The binder covered a continuous surface of the target made up of one face of a helix, the neighboring strands and the loops beside them. Greasy patches there were ringed by many acidic side chains. The target was a DUF6894 domain-containing protein from unclassified Methylobacterium, and the sequence shown may be one domain of it. The binder was a three-helix minibinder. Structures and binding outcomes alike were computed with a structure prediction model, not measured in the lab.

Target sequence: MSERFYFDLENGVITISDKEGVEAASLEEAMDEARKVISEMAEEIAEAFPGETWLLVVRDEAGSLVARLPIKA

Starting binder sequence: SRRLKRKIRRFFRKVEKYVRGSPRARRIYRELQRIFEEIEEEEEENEEEEEEELRELLAALITFLIIVRLMRRLMRRR

Folding the sequences together gives this model.
């Protein structure tokens, strides 16, 4: 049994919506793996947005906000 | 903004490896490429407007890269 979660990226001015989403066994699993991806992408994020802070907003299939994950370059 | 365009090209190369074998992901990838080509081909009189468009595209690429990497990690756990 799995659920689908959507990860939007935003900085207070720009919002980039994830229309595809990802399947995971639980929110906890999705969050754990997302933190790992962000850690692995630290160099890419710093290169793209030096000195900026972005927020990864997690929503479920109903569109409800279920988590926030700060991304700090 | 030549530097930002080079950065965007570099990120397209990074994303390409993660979209192989997924027709839907490759469609999104090509759509983002078309947007970049449109920006490059437009005669923009306002450099600030072009810079803003390029920054938005870069944000979209980063978001897409996060998603495809996350999908790949979660698929391995099934």
């Amino acid at each position: 049994m799995s659920e689908r979660f959507y990860f939007d990226l935003e900085n207070g001015v720009i919002t980039i919506s994830d229309k595809e989403g990802v399947e995971a066994a639980s929110l906890e699993e999705a969050m754990d793996e997302a933190r790992k991806v962000i850690s692995e992408m630290a160099e890419e994020i710093a290169e793209a947005f030096p000195g900026e802070t972005w927020l990864l907003v997690v929503r479920d299939e109903a569109g409800s906000l279920v988590a926030r994950l700060p991304i700090k370059a | 903004s030549r530097r930002l365009k080079r950065k965007i090209r570099r990120f397209f190369r990074k994303v390409e490896k993660y979209v192989r074998g997924s027709p839907r992901a490759r469609r999104i990838y090509r759509e983002l490429q078309r947007i970049f080509e449109e920006i490059e081909e437009e005669e923009e009189e306002n450099e600030e407007e072009e810079e803003e468009e390029l920054r938005e595209l870069l944000a979209a690429l980063i978001t897409f890269l996060i998603i495809v990497r996350l999908m790949r990690r979660l698929m391995r756990r099934r």

In the starting model, helix 3 of the binder supplied most of the contacts. Its Leu70 sat among target Phe7, Val22, Glu33, Ala34 and Val37, while Arg69, Arg73, Arg77 and Arg78 paired with target glutamates. Lys7, Arg10, Phe11 and Lys14 on helix 1 met the far end of the target helix, around Glu44, Glu47 and Ala48. Each design below was compared with the working design, the best one so far.

## Design 1: Arg55 and Ala60

Computed for phenylalanine in place of Arg55 together with glutamate in place of Ala60: tighter binding to the target. Both helix 3 substitutions were carried forward. Arg55 had formed a salt bridge with target Glu52; Phe55 instead lay against Ile14, Phe49, Glu52 and Trp54. Residue 60 touched target Ile16 before and after. An aromatic side chain probably suited this largely nonpolar patch better than a charged one, but the two substitutions were not separated.

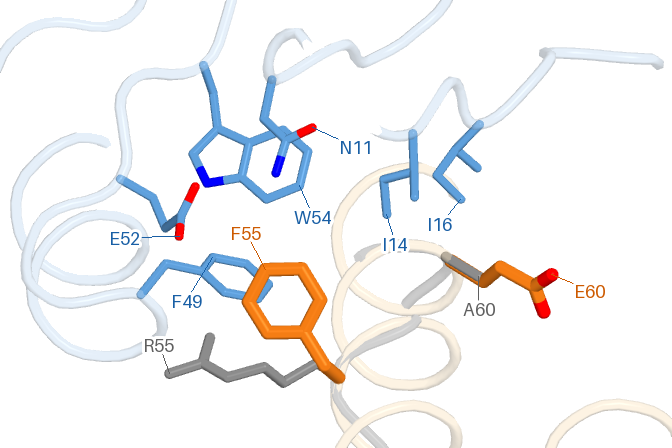
Phenylalanine in place of Arg55 and glutamate in place of Ala60, near target Ile14, Phe49, Glu52 and Trp54, with old side chains gray, new ones orange and target residues blue. Here and below, any dashes link polar atoms that lie close in one sampled model; the description keeps to bonds found in a majority of the models.

## Design 2: Lys14

If methionine in place of Lys14 were engineered into this binder, the target was predicted to find it an essentially unchanged partner. The working design was kept. Lys14, on helix 1, had paired with target Glu44, and Met14 made only slight contact there. In the model, Arg10 formed salt bridges with Glu44 and Glu47, which may have made up for the lost charge.

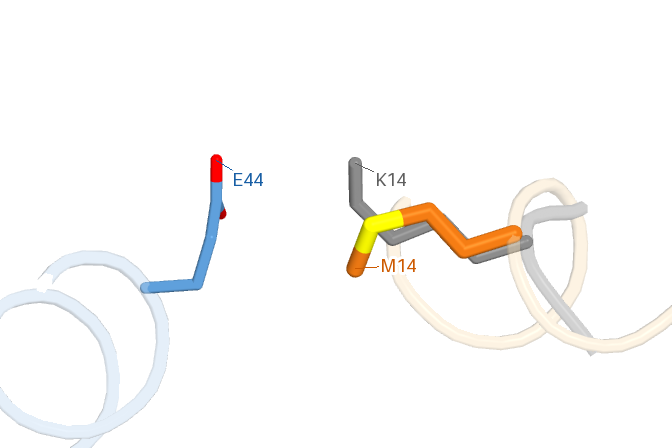
Methionine in place of Lys14, beside target Glu44.

## Design 3: Leu70 and Arg73

Phenylalanine in place of Leu70 with glutamine in place of Arg73 made predicted binding much weaker, and the working design stood. Leu70 had rested on target Phe7, Val22, Glu33 and Ala34; Arg73 had bridged Glu33 and Glu40. Neither new side chain was placed reliably, so the new contacts cannot be read. The larger aromatic ring may have fitted poorly, and glutamine gave up a positive charge, but the model did not show which mattered.

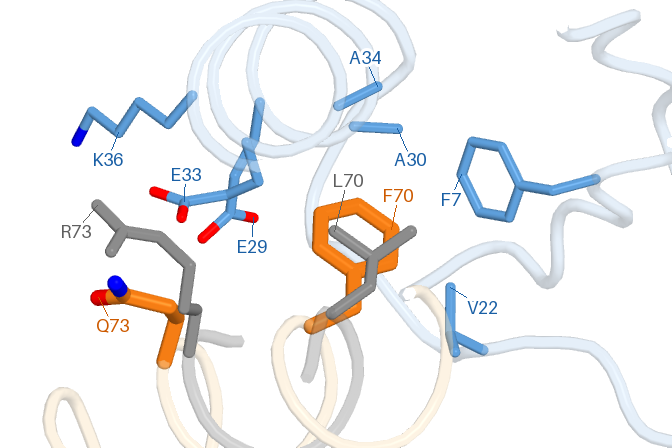
Phenylalanine in place of Leu70 and glutamine in place of Arg73, near target Phe7, Val22, Glu33 and Ala34.

## Design 4: Phe55

The variant with glutamate in place of Phe55, modelled in complex with the target, was seemingly a much weaker binder, and it was not adopted. Phe55 had covered target Ile14, Phe49, Glu52 and Trp54, whereas Glu55 held no lasting contact. A negative charge was probably a poor match for nonpolar neighbors and for nearby Glu52. Arg10 regained a salt bridge with Glu47, without rescuing the prediction.

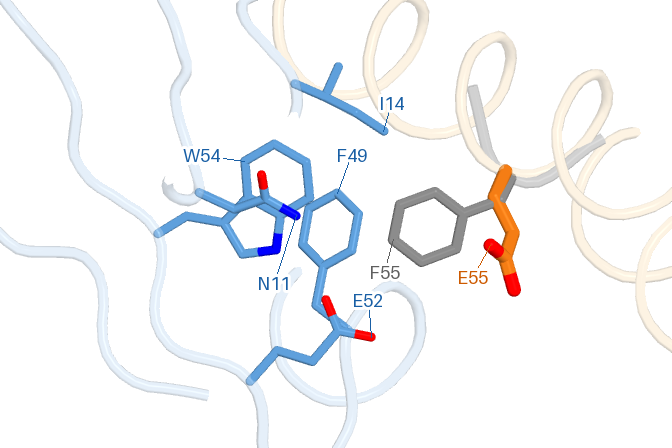
Glutamate in place of Phe55, near target Ile14, Phe49, Glu52 and Trp54.

## Design 5: Arg24 and Ala59

It seemed from the model that lysine in place of Arg24 with valine in place of Ala59, when placed in the working design, was unfavorable to binding. The working design did not change. Lys24, on helix 2, kept the salt bridge with target Glu20. On helix 3, Val59 touched Leu9, Phe49 and Trp54 but no longer Ile16, and Phe55 lost its contacts with Ile14 and Glu52. The bulkier valine may have disturbed its surroundings, though the pair was not separated.

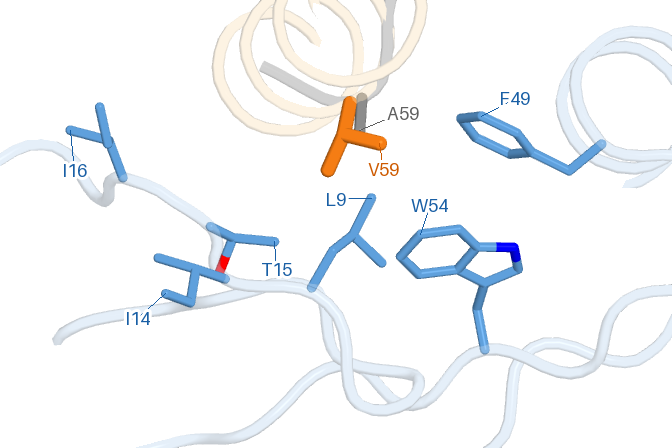
Valine in place of Ala59, near target Leu9, Ile16, Phe49 and Trp54.

## Design 6: Thr63

Computed for asparagine in place of Thr63: tighter binding to the target. The substitution joined the working design. Thr63, on helix 3, had lain against target Leu9 and Ile16. Asn63 kept both contacts, and its side chain added a hydrogen bond to the backbone of target Phe7. That bond plausibly explained the gain, even though nearby Ile67 lost its own contact with Phe7.

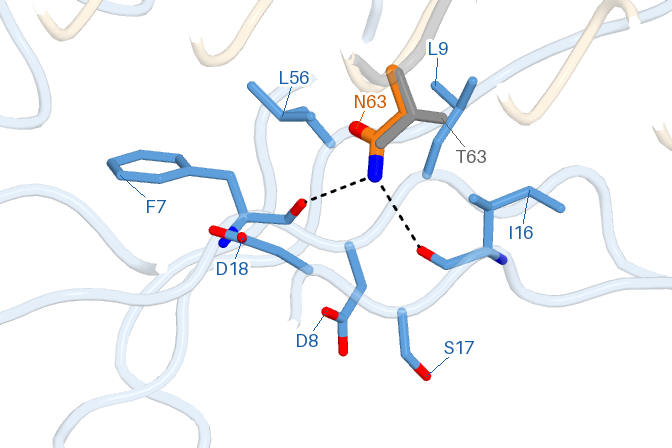
Asparagine in place of Thr63, near target Phe7, Leu9 and Ile16.

## Design 7: Ile67 and Arg69

With valine in place of Ile67 and methionine in place of Arg69 engineered into this binder, the target was predicted to find it much the same partner. Neither substitution was retained. Val67 still touched target Asp18. Arg69 had paired with Glu40 and lain against Val37 and Met41; Met69 lost the charge pairing but touched all three. Preserved nonpolar contact may have offset the missing salt bridge.

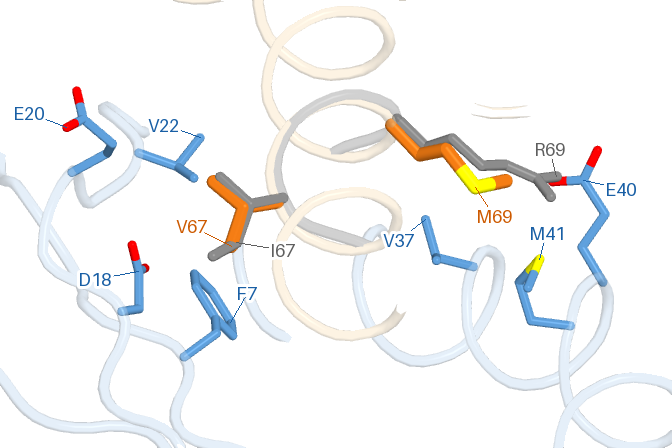
Valine in place of Ile67 and methionine in place of Arg69, near target Asp18, Val37, Glu40 and Met41.

## Design 8: Ile67

Valine in place of Ile67, tested alone, made predicted binding no different to any clear degree. The working design kept isoleucine. Both side chains met target Asp18 from helix 3. They are similar in shape and both nonpolar, so a small loss of bulk probably cost little here.

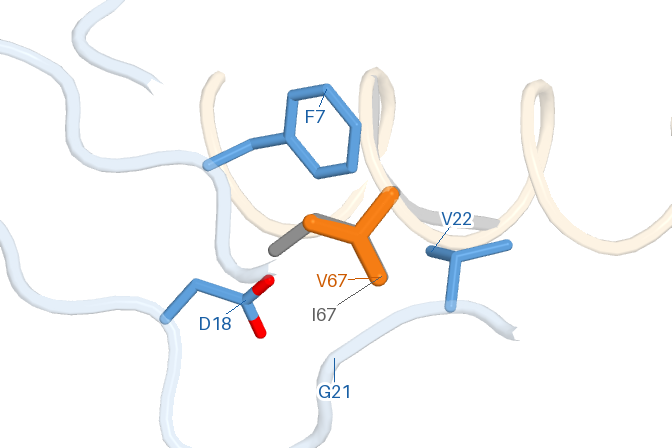
Valine in place of Ile67, near target Asp18 and Val22.

## Design 9: Arg10

The variant with lysine in place of Arg10, modelled in complex with the target, was seemingly no different as a binder. Arg10 stayed in the working design. Neither side chain held a lasting contact, although target Glu47 was nearby. Both carry a positive charge, so the substitution probably altered little that the target could sense.

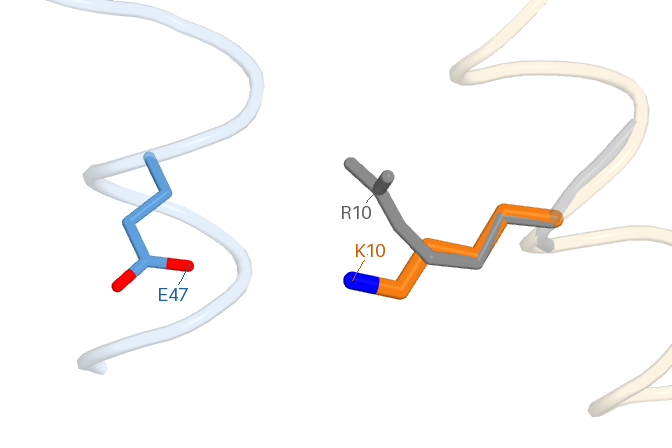
Lysine in place of Arg10, near target Glu47.

## Design 10: Leu70

It seemed from the model that isoleucine in place of Leu70, when placed in the working design, was largely inconsequential for binding. Leucine was kept. Leu70 had touched target Phe7, Val22, Glu33 and Ala34; Ile70 touched Phe7, Ala34 and Val37. An equally greasy side chain of similar size apparently filled the site about as well.

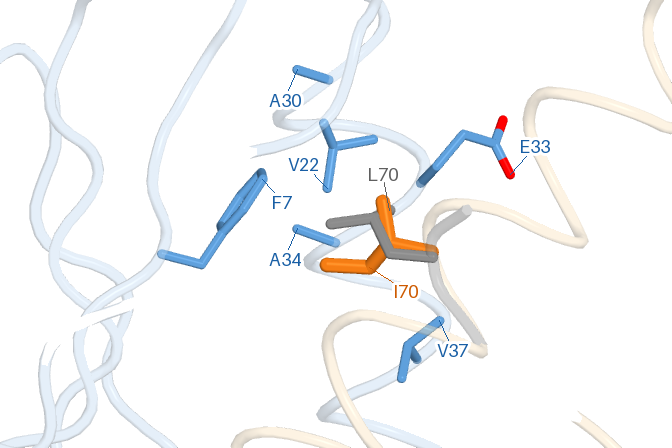
Isoleucine in place of Leu70, near target Phe7, Val22, Glu33, Ala34 and Val37.

## Design 11: Glu45

Computed for glutamine in place of Glu45: essentially unaltered binding to the target. The working design was unchanged. This loop residue of the binder had no lasting contact with the target in either form, so removing its charge probably had little to act on.

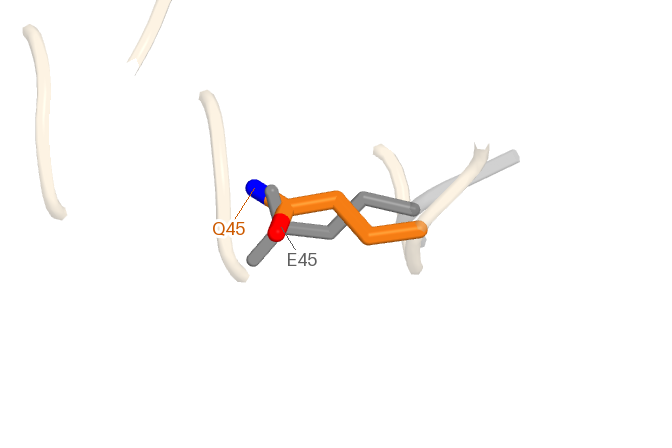
Glutamine in place of Glu45, with no target residue close enough to be drawn.

## Design 12: Arg69

If methionine in place of Arg69 were engineered alone into this binder, the target was predicted to find it a nearly unchanged partner. Arginine remained in the working design. As in the earlier pairing with Val67, Met69 gave up the salt bridge with target Glu40 but lay against Val37, Glu40 and Met41. Nonpolar contact again seemed able to stand in for charge.

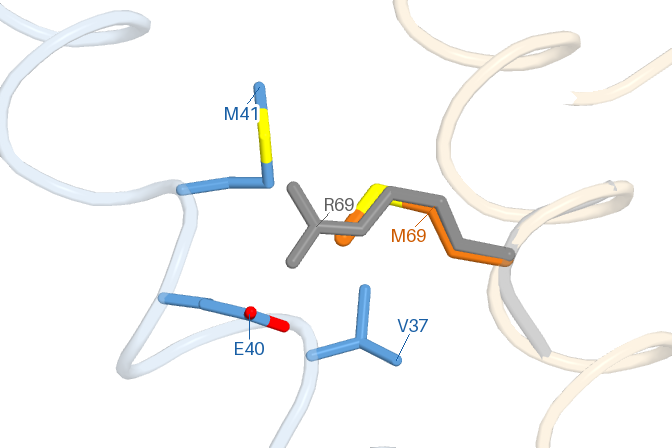
Methionine in place of Arg69, near target Val37, Glu40 and Met41.

## Design 13: Leu70 and Leu74

Glutamate in place of Leu70 with alanine in place of Leu74 made predicted binding much weaker, and the pair was discarded. Leu70 had met target Phe7, Val22, Glu33 and Ala34, and Leu74 had met Ala24, Glu29 and Glu33. The new side chains had no dependable placement. A negative charge near Glu33 and the smaller alanine were both plausible causes, and the design could not tell them apart.

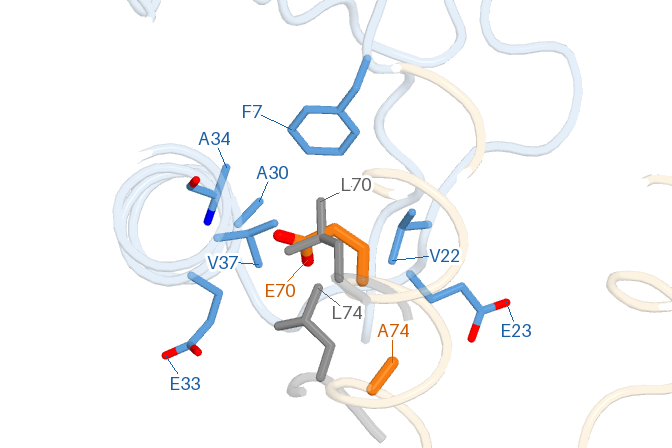
Glutamate in place of Leu70 and alanine in place of Leu74, laid onto the pose of the earlier design, near target Phe7, Val22, Glu33 and Ala34.

## Design 14: Leu70 and Arg78

The variant with asparagine in place of Leu70 and methionine in place of Arg78, modelled in complex with the target, was seemingly a much weaker binder. The working design was retained. Leu70 had occupied the greasy site around target Phe7, and Arg78 had paired with Glu23. Neither replacement could be placed with confidence. Polar asparagine probably suited the greasy site poorly, but the lost charge at residue 78 may have contributed.

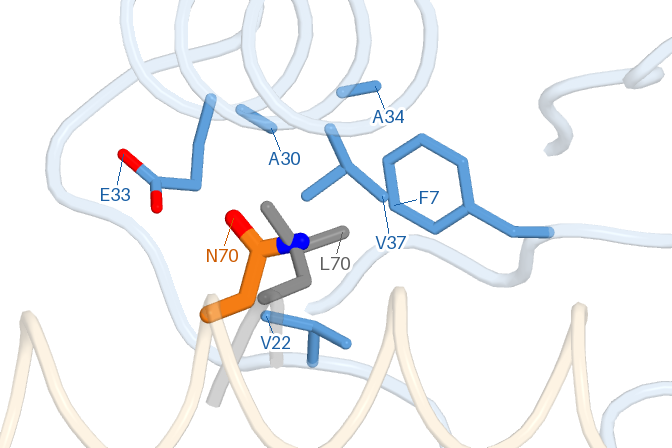
Asparagine in place of Leu70, near target Phe7, Val22, Glu33, Ala34 and Val37.

## Design 15: Glu56

It seemed from the model that methionine in place of Glu56, when placed in the working design, was roughly inconsequential for binding. It was not carried forward. Glu56, on helix 3, had only grazed target Ile16. Met56 lay against Ile14, while Ala59 lost its contact with Trp54. That exchange may have left little net effect.

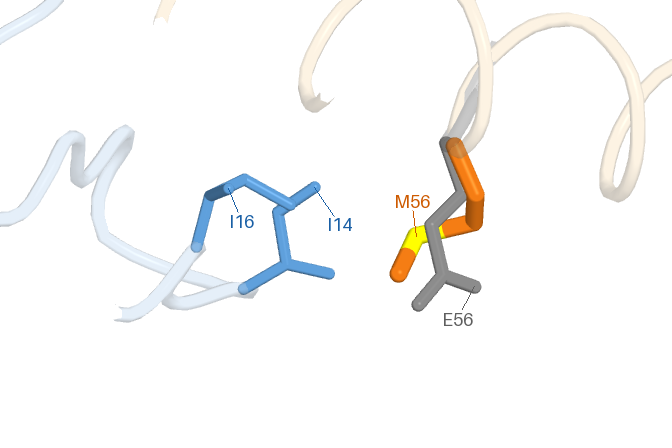
Methionine in place of Glu56, near target Ile14 and Ile16.

## Design 16: Phe55 and Arg78

Computed for methionine in place of Phe55 together with alanine in place of Arg78: weaker binding to the target. The working design held. Met55 kept only Phe49 of the four target residues that Phe55 had touched, and Ala78 lost the salt bridge with Glu23. Methionine is nonpolar but not aromatic, which may have mattered beside Phe49 and Trp54, though the loss at residue 78 was not separated from it.

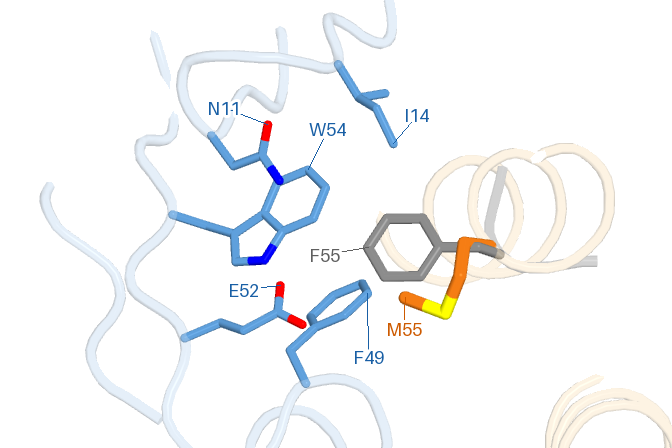
Methionine in place of Phe55, near target Ile14, Phe49, Glu52 and Trp54.

## Design 17: Ile67 and Leu70

With valine in place of Ile67 and isoleucine in place of Leu70 engineered into this binder, the target was predicted to find it a broadly unchanged partner. The working design stayed as it was. Val67 still met target Asp18, and Ile70 touched Phe7, Val22, Ala34 and Val37. Both sites stayed nonpolar, which probably preserved the fit.

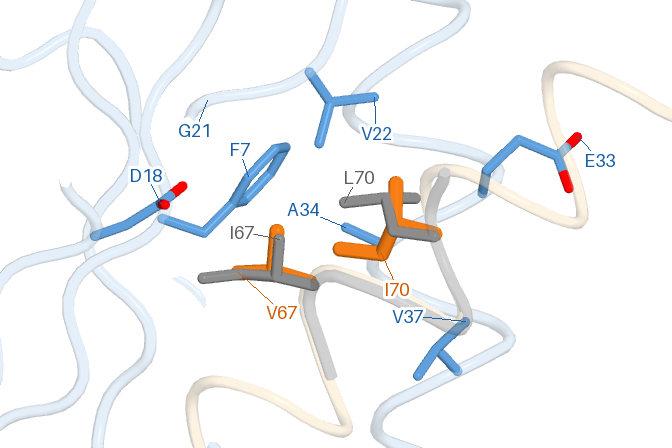
Valine in place of Ile67 and isoleucine in place of Leu70, near target Phe7, Asp18, Val22, Ala34 and Val37.

## The final design

The best design overall carried Phe55, Glu60 and Asn63. It was predicted to bind far better than the starting design, with a confidently modelled interface.

Final binder sequence: SRRLKRKIRRFFRKVEKYVRGSPRARRIYRELQRIFEEIEEEEEENEEEEEEELFELLAELINFLIIVRLMRRLMRRR

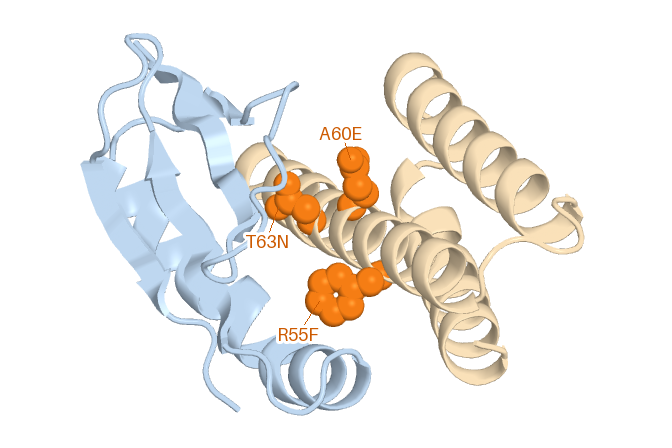
The whole final complex, with the target pale blue, the binder pale orange and the side chains that differ from the start shown as orange spheres.

## What this target wants from a binder

The predictions favored a helix that presents nonpolar side chains to the target's greasy patches. At residue 55, phenylalanine was preferred beside target Ile14, Phe49 and Trp54. Glutamate there was strongly disfavored, and methionine also fell short, though in company with a change at Arg78. At residue 70, leucine or isoleucine suited the site around target Phe7, Val22 and Ala34. Phenylalanine, glutamate and asparagine all appeared in much weaker designs, but always with a second substitution.

At residue 63, asparagine was favored, probably for its hydrogen bond to the backbone of Phe7. Small Ala59 is the safer choice, since valine came with a loss, although Arg24 changed too. The benefit of Glu60 was never isolated.

The target's many glutamates make arginine and lysine sensible around the rim, yet not every charge was needed: methionine was tolerated at residues 14 and 69. The separate worth of Arg73 and Arg78 remained unresolved. Above all, the predictions advise against placing a negative charge at residue 55, and they suggest keeping polar or charged side chains away from residue 70.